Scientist: This site sets aromatic side chains beside loops rich in hydroxyls and backbone amides, so a binder has to cover greasy surface while satisfying polar groups that would otherwise face water. The target is a flavodoxin-like domain-containing protein from Lactobacillales, and the binder is a nanobody.

Target sequence: MADEGSLIIYFSLTGNTKSAAEKLQKKTGAAIYQLQPEKPYPTDYNGIVAAGEKEKDNQIHPKLGGNLPDFNQYSKIYVGYPTWWSQPPMIIHSLFEQGNFTGKEVVAFSTSASTPLADTVDVIQKLAKENGATFVVE

Starting nanobody: QVQLVETGGGLVQAGGSLRLSCATSGFSIRYVSMGWYRQAPGKERELVASISKYGSTNYADSVKGRFTISRDNAKNTISLEMNSLKPDDTAVYYCNILGGPQDELPNWGQGTQVTVSS

This is the structural model for those sequences.
């Protein structure tokens, strides 16, 4: 059954999450939006580690680039992310702060070389609940 | 261009020893945790040993007491000393970054084959 009234919002740094989001879009027919930070992450690996660790350790939620789509026409929001330090990257916290998730169902998907989605669930479930949404496992 | 090159594998009789080496380039290992992984035919790749950026180590139960991971930040290399090898240790061994942004790991190297005969 097609997922009419669904939106995919995802962050992807090196393309793995983008590929997962595009596969989900083909499967569901959902609208899709790629989340970007206002200030890009470094392109070298040690720089990415330093920036991500600093955000995590200091609870820095980076400023989003661009404007989020209007959530009003969607009842279900797929939130996609690469796994950083066994949780969603801090930019996903920024998404929940800026988007209107009230009354929405949130379904997470993630990519990682070694860490399953289940390890990240406590954080994403808490973010959804704190912002008026229902977290749904599919 | 990050590269990971594993060496030191080979054929060894049960009870034998091998020392694996992982040469890294394109980043500095000083600032990251590193791990050794292995993959037997038809199985998923599994973490067998890790070493933090501060030198703290951890091992899978199946290798504890037999394998020792070490790092040489000056040479940008990670090593795995394997003793008392068993046929069940037969696998291709890979190194990679552990922890950090897990989805952003460098591409896996070719690995190094370890074959333990009974």
């Amino acid at each position: 059954m097609a997922d009419e009234g669904s939106l995919i919002i995802y962050f992807s740094l090196t393309g793995n999450t983008k590929s997962a989001a595009e596969k989900l879009q083909k499967k569901t027919g959902a609208a899709i939006y790629q989340l970007q930070p206002e200030k890009p992450y470094p392109t070298d690996y040690n720089g990415i580690v330093a920036a991500g660790e600093k955000e995590k350790d200091n609870q820095i939620h980076p400023k989003l680039g661009g404007n989020l789509p209007d959530f009003n026409q969607y009842s279900k929001i797929y939130v996609g992310y690469p796994t950083w330090w066994s949780q969603p990257p801090m930019i996903i916290h920024s998404l929940f702060e800026q988007g209107n998730f009230t009354g929405k169902e949130v379904v997470a998907f993630s990519t990682s070389a070694s860490t399953p989605l289940a390890d990240t669930v406590d954080v994403i479930q808490k973010l959804a609940k704190e912002n008026g949404a229902t977290f749904v496992v599919e | 261009q990050v590269q990971l090159v594993e060496t030191g594998g080979g054929l060894v009789q049960a009870g034998g020893s091998l020392r694996l080496s992982c040469a890294t380039s394109g980043f500095s290992i000083r600032y990251v945790s590193m791990g050794w992984y292995r993959q037997a035919p038809g199985k998923e790749r599994e973490l067998v040993a890790s070493i933090s950026k501060y030198g703290s180590t951890n091992y899978a139960d199946s290798v504890k007491g037999r394998f020792t991971i070490s790092r040489d930040n000056a040479k940008n290399t990670i090593s795995l000393e394997m003793n008392s090898l068993k046929p069940d240790d037969t696998a291709v061994y890979y190194c990679n970054i552990l922890g950090g942004p897990q989805d952003e790991l460098p591409n896996w190297g070719q690995g190094t084959q370890v074959t333990v005969s009974s």

Colleague: Every structure and outcome here is computed, not measured. Residues are numbered sequentially along each chain, without an antibody numbering scheme.

Scientist: Briefly, what does Q102E, in the binder's CDR3 loop, do to binding?

Colleague: It is predicted to improve it, so it is kept. Like the glutamine, Glu102 hydrogen-bonds to the target's Thr83, Trp85 and Ser86, though it loses the bond to Thr115. The binder's Glu104 also gains a bond to the backbone of the target's Thr14. A carboxylate may suit these donor-rich loops better than an amide.

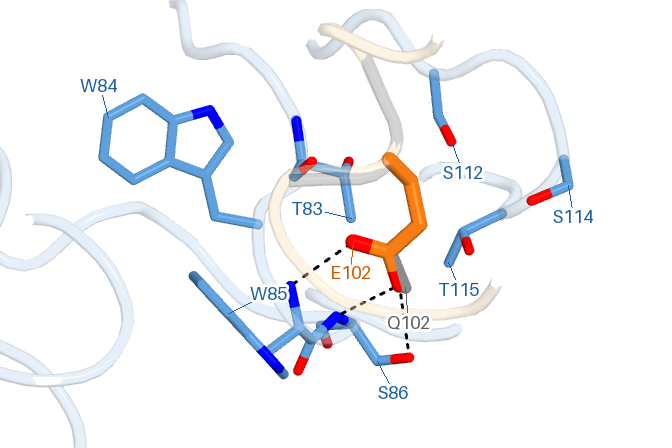
Q102E among target residues including Thr83, Trp85, Ser86 and Thr115, with the old side chain gray, the new one orange and the target blue. Throughout, dashed lines are the polar contacts of just the one model drawn; the text goes by what most predictions agree on, which may be fewer bonds.

Scientist: Does adding L98V, also in CDR3, raise, lower or preserve binding?

Colleague: It raises predicted binding and is carried forward. Neither side chain has a lasting target contact, so the effect is probably indirect, through loop shape. The binder's Glu102 trades contacts with the target's Trp85 and Ser86 backbone for hydrogen bonds to Ser112 and Ser114.

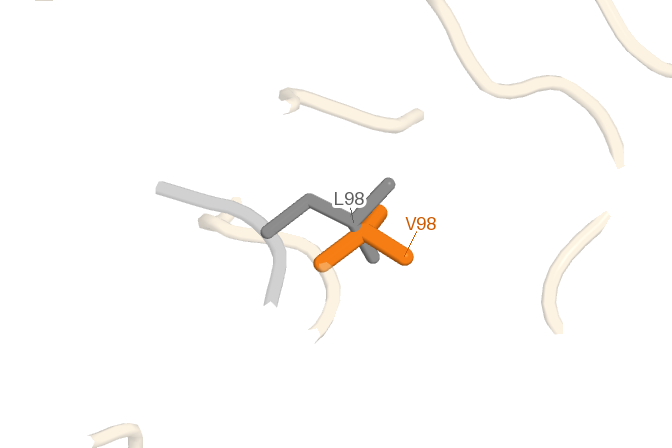
L98V, with no target residue near enough to draw.

Scientist: How does G99Y, next door, affect the favourability of binding?

Colleague: It goes down in the prediction, so glycine stays. Gly99 only grazes the target's Trp85, whereas tyrosine rests against Trp85 and Ser86. But the binder's Glu102 returns to those two residues and loses Ser112 and Ser114, which may cost more than the ring adds.

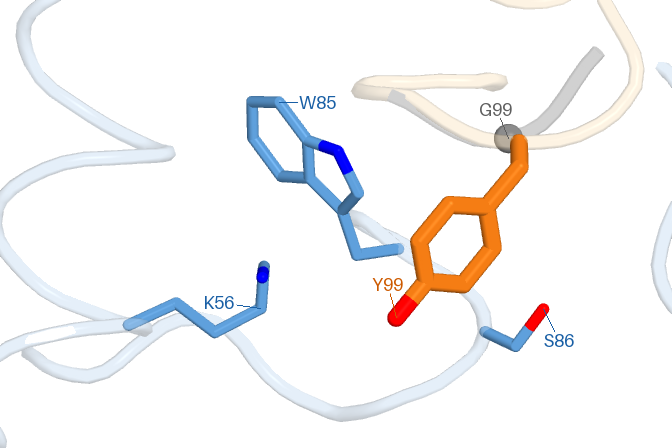
G99Y beside the target's Lys56, Trp85 and Ser86.

Scientist: Tighter or looser after G100A, one step along the loop?

Colleague: Looser, as modelled, and it is dropped. Gly100 makes a backbone-to-backbone hydrogen bond with the target's Trp85. Alanine exchanges that for contact with Trp84 and Trp85, while the binder's Pro101 leaves the target's Ile48 and Glu102 again loses its bonds to Ser112 and Ser114. Even a methyl group seems to unsettle this turn.

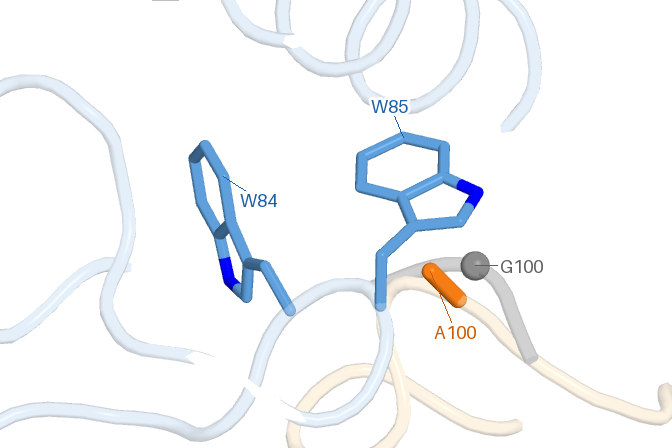
G100A beside the target's Trp84 and Trp85.

Scientist: And V32T, in CDR1?

Colleague: No real effect on predicted binding, so valine remains. Both residues lie against the target's Val49, and their similar branched shapes probably make them interchangeable here.

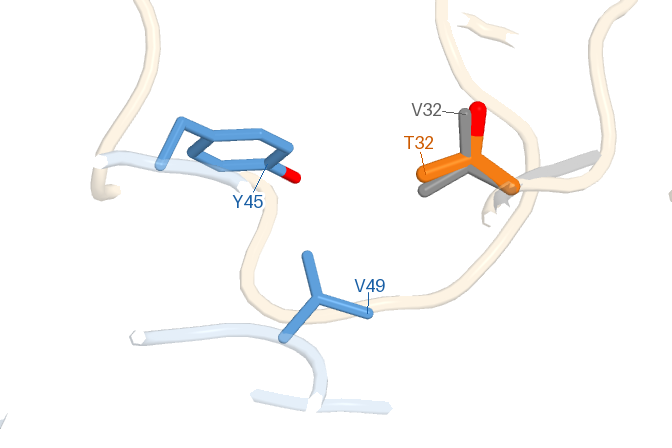
V32T with the target's Tyr45 and Val49.

Scientist: Back in CDR3, is binding raised, lowered or preserved by G100F?

Colleague: Sharply lowered, the prediction says, and it is discarded. The variant can't be placed reliably on the target, so what becomes of glycine's bond to the target's Trp85 is unknown. Together with the alanine result, it suggests that this position needs glycine's small size or backbone freedom.

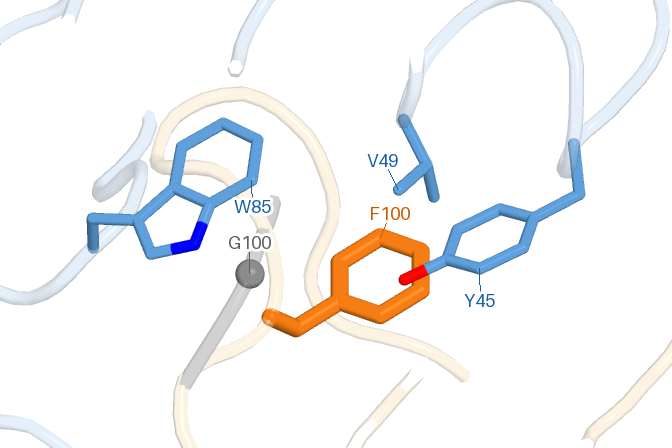
G100F laid onto the earlier design's pose, with the target's Tyr45, Val49 and Trp85.

Scientist: What happens to the favourability of binding with P106N, near the end of CDR3?

Colleague: It is computed to go up, giving a new best design so far. Proline has no persistent contact, while asparagine bonds to the backbone of the target's Ser112 and touches Ala113. The binder's Glu102 swaps its Ser112 bond for bonds to the backbone of Ala113 and Ser114. The gain needn't come from asparagine's own contacts, since removing proline's rigid ring may let the loop settle.

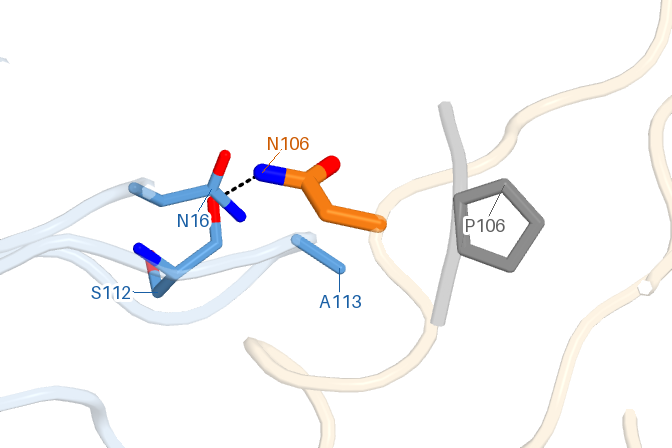
P106N near the target's Asn16, Ser112 and Ala113.

Scientist: Is binding tighter or looser with Y31L, in CDR1?

Colleague: Predicted to be tighter, so leucine is kept. Both side chains lean on the target's Asn46. The binder's Ser28 gains another hydrogen bond to Asn46, and its framework Tyr37 now meets the target's Ser114. The smaller residue may let the nanobody sit more snugly.

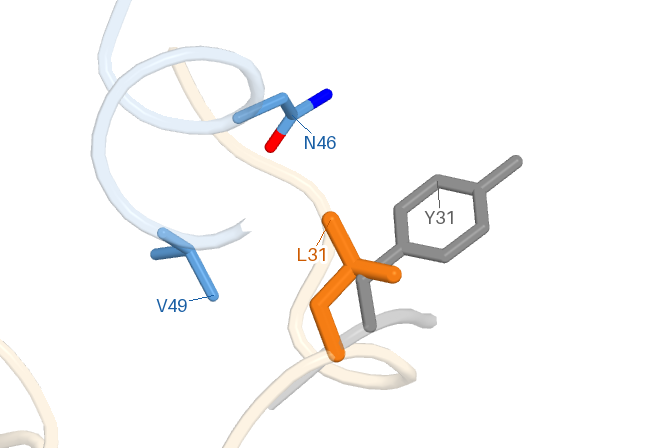
Y31L with the target's Asn46 and Val49.

Scientist: What does N96F, at the base of CDR3, do?

Colleague: It badly impairs predicted binding and is rejected. Asparagine just brushes the target's Ala113, whereas phenylalanine presses on Ser114. The binder's Glu102 loses its bonds to the backbone of both. Despite new contacts elsewhere, the ring plausibly crowds the place where that glutamate anchors.

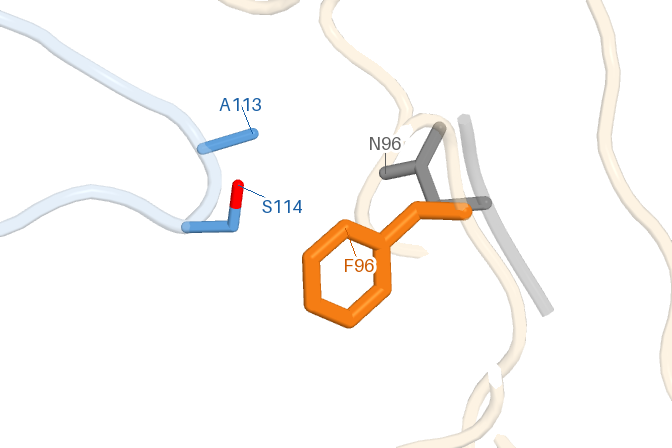
N96F beside the target's Ala113 and Ser114.

Scientist: Does K53Q, in CDR2, raise, lower or preserve binding?

Colleague: It lowers modelled binding, so lysine stays. The binder's Lys53 forms a salt bridge with the target's Glu53, which neutral glutamine scarcely contacts. Losing the charge pair is the likely cost.

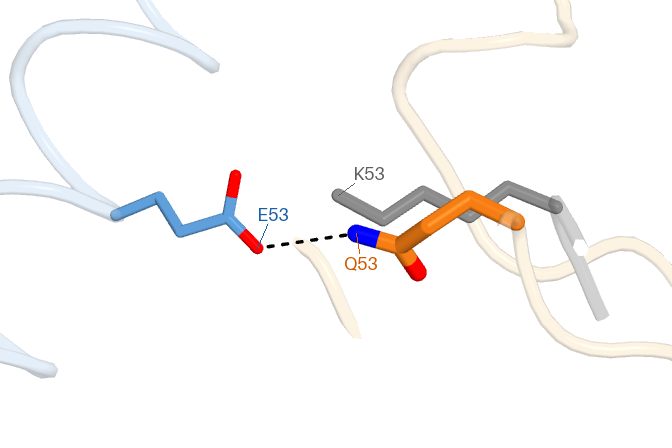
K53Q with the target's Glu53.

Scientist: How is the favourability of binding affected by P101V, in mid-CDR3?

Colleague: It falls steeply in the prediction, and proline is retained. Pro101 nestles among the target's Tyr45, Ile48, Val49, Trp84 and Trp85, its backbone hydrogen-bonded to Tyr45. Valine keeps the others but loses Tyr45, as does the binder's Ile97, and Glu102 loses its backbone bond to the target's Thr83. Valine is hydrophobic too, so proline's shape and backbone constraint are probably what matter.

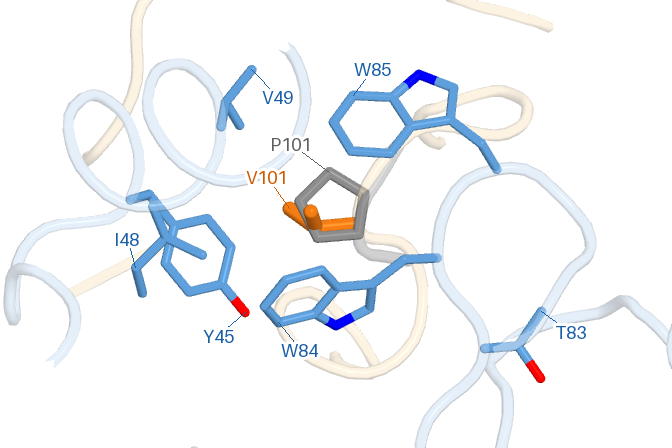
P101V among the target's Tyr45, Ile48, Val49, Thr83, Trp84 and Trp85.

Scientist: Tighter or looser after N106G, further along CDR3?

Colleague: Neither, really, as predicted, so asparagine stays. In the best design so far, Asn106 rests on the target's Asn16. Glycine has no regular partner, and the binder's Glu102 and Asp103 shed some bonds to the target's backbone at no evident cost. That suggests the earlier gain here comes mostly from removing proline.

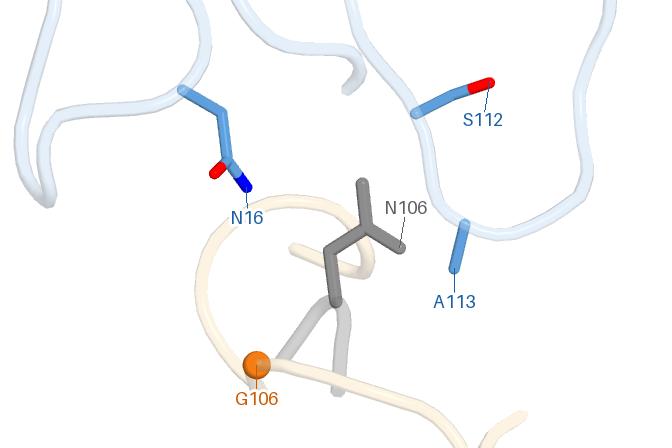
N106G near the target's Asn16, Ser112 and Ala113.

Scientist: Briefly, Y54K in CDR2?

Colleague: Essentially no effect on computed binding, and it isn't adopted. Neither residue holds a contact with the target, which probably explains why swapping a ring for a charge matters so little.

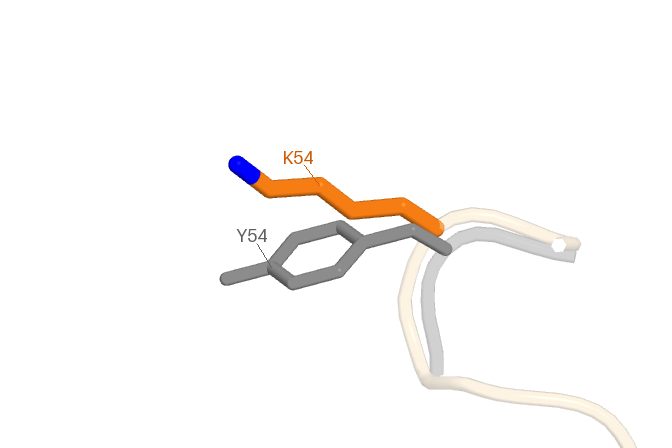
Y54K, with no target residue close enough to show.

Scientist: Is binding raised, lowered or preserved by D103Y, in CDR3?

Colleague: Predicted binding is much lower, so aspartate remains. Asp103 fits against the target's Pro82 and hydrogen-bonds to Asn16, Thr111 and the Ser112 backbone, while its own backbone pairs with that of Thr83. Tyrosine keeps only a backbone bond to Asn16 and lies against Ala113. Neighbouring Glu102 loses contacts too. This polar pocket appears to suit a short carboxylate and to lack room for a ring.

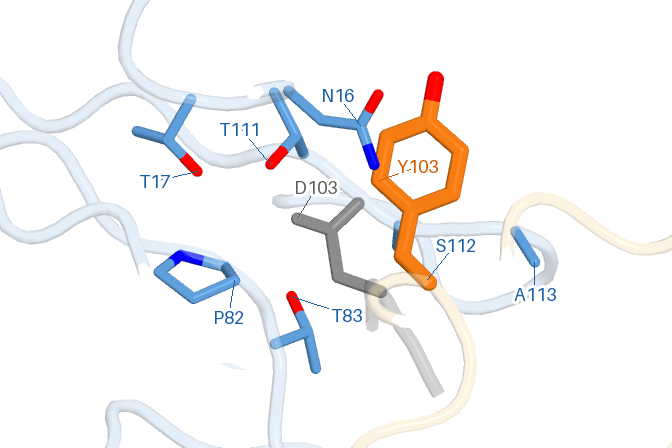
D103Y with target residues including Asn16, Pro82, Thr83, Thr111, Ser112 and Ala113.

Scientist: And the favourability of binding in the round with E104F, the adjacent position?

Colleague: It drops a long way in the prediction, so glutamate stays. Glu104 lies against the target's Leu13, Thr14, Tyr45 and Trp84, hydrogen-bonding to Thr14 and Trp84. Phenylalanine touches Thr14, Tyr45 and Ile48 but can't make those bonds, and the binder's Asp103 loses contacts with the target's Asn16. Hydrophobic contact apparently can't repay the lost polar network.

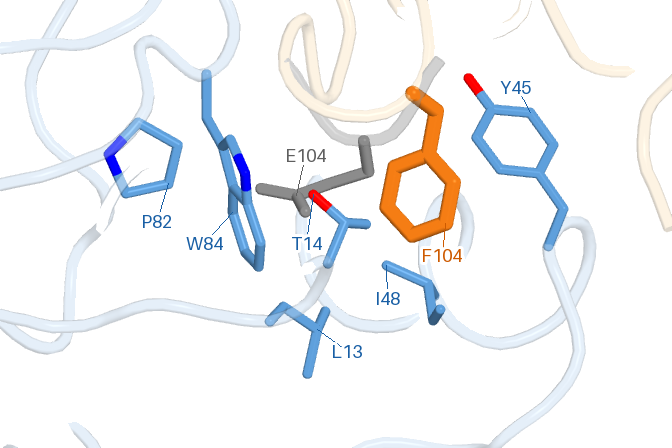
E104F with target residues including Leu13, Thr14, Tyr45, Ile48 and Trp84.

Scientist: Which design comes out best overall?

Colleague: The one carrying Y31L+L98V+Q102E+P106N. It is predicted to bind far better than the starting nanobody, and its interface is modelled with confidence.

Final sequence: QVQLVETGGGLVQAGGSLRLSCATSGFSIRLVSMGWYRQAPGKERELVASISKYGSTNYADSVKGRFTISRDNAKNTISLEMNSLKPDDTAVYYCNIVGGPEDELNNWGQGTQVTVSS

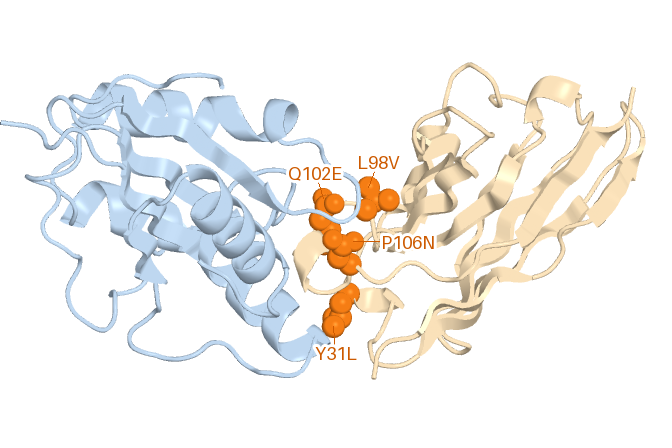
The whole final complex, with the target pale blue, the binder pale orange and side chains that differ from the start as orange spheres.

Scientist: So what does this target want from a binder?

Colleague: The predictions favour an acidic CDR3 stretch, Glu102, Asp103 and Glu104, hydrogen-bonded into the target's polar loops. Just before it, they favour Gly100 for backbone pairing with the target's Trp85, and Pro101 for the hydrophobic cluster around Tyr45. The binder's Lys53 supplies a positive charge opposite the target's Glu53.

Around that core, they prefer leucine to tyrosine at binder position 31, valine to leucine at 98, and something more flexible than proline at 106. Threonine at 32 and lysine at 54 are tolerated. They disfavour adding a side chain at 100, and aromatic replacements at 96, 99, 103 or 104, where existing hydrogen bonds seem to be worth more than added bulk.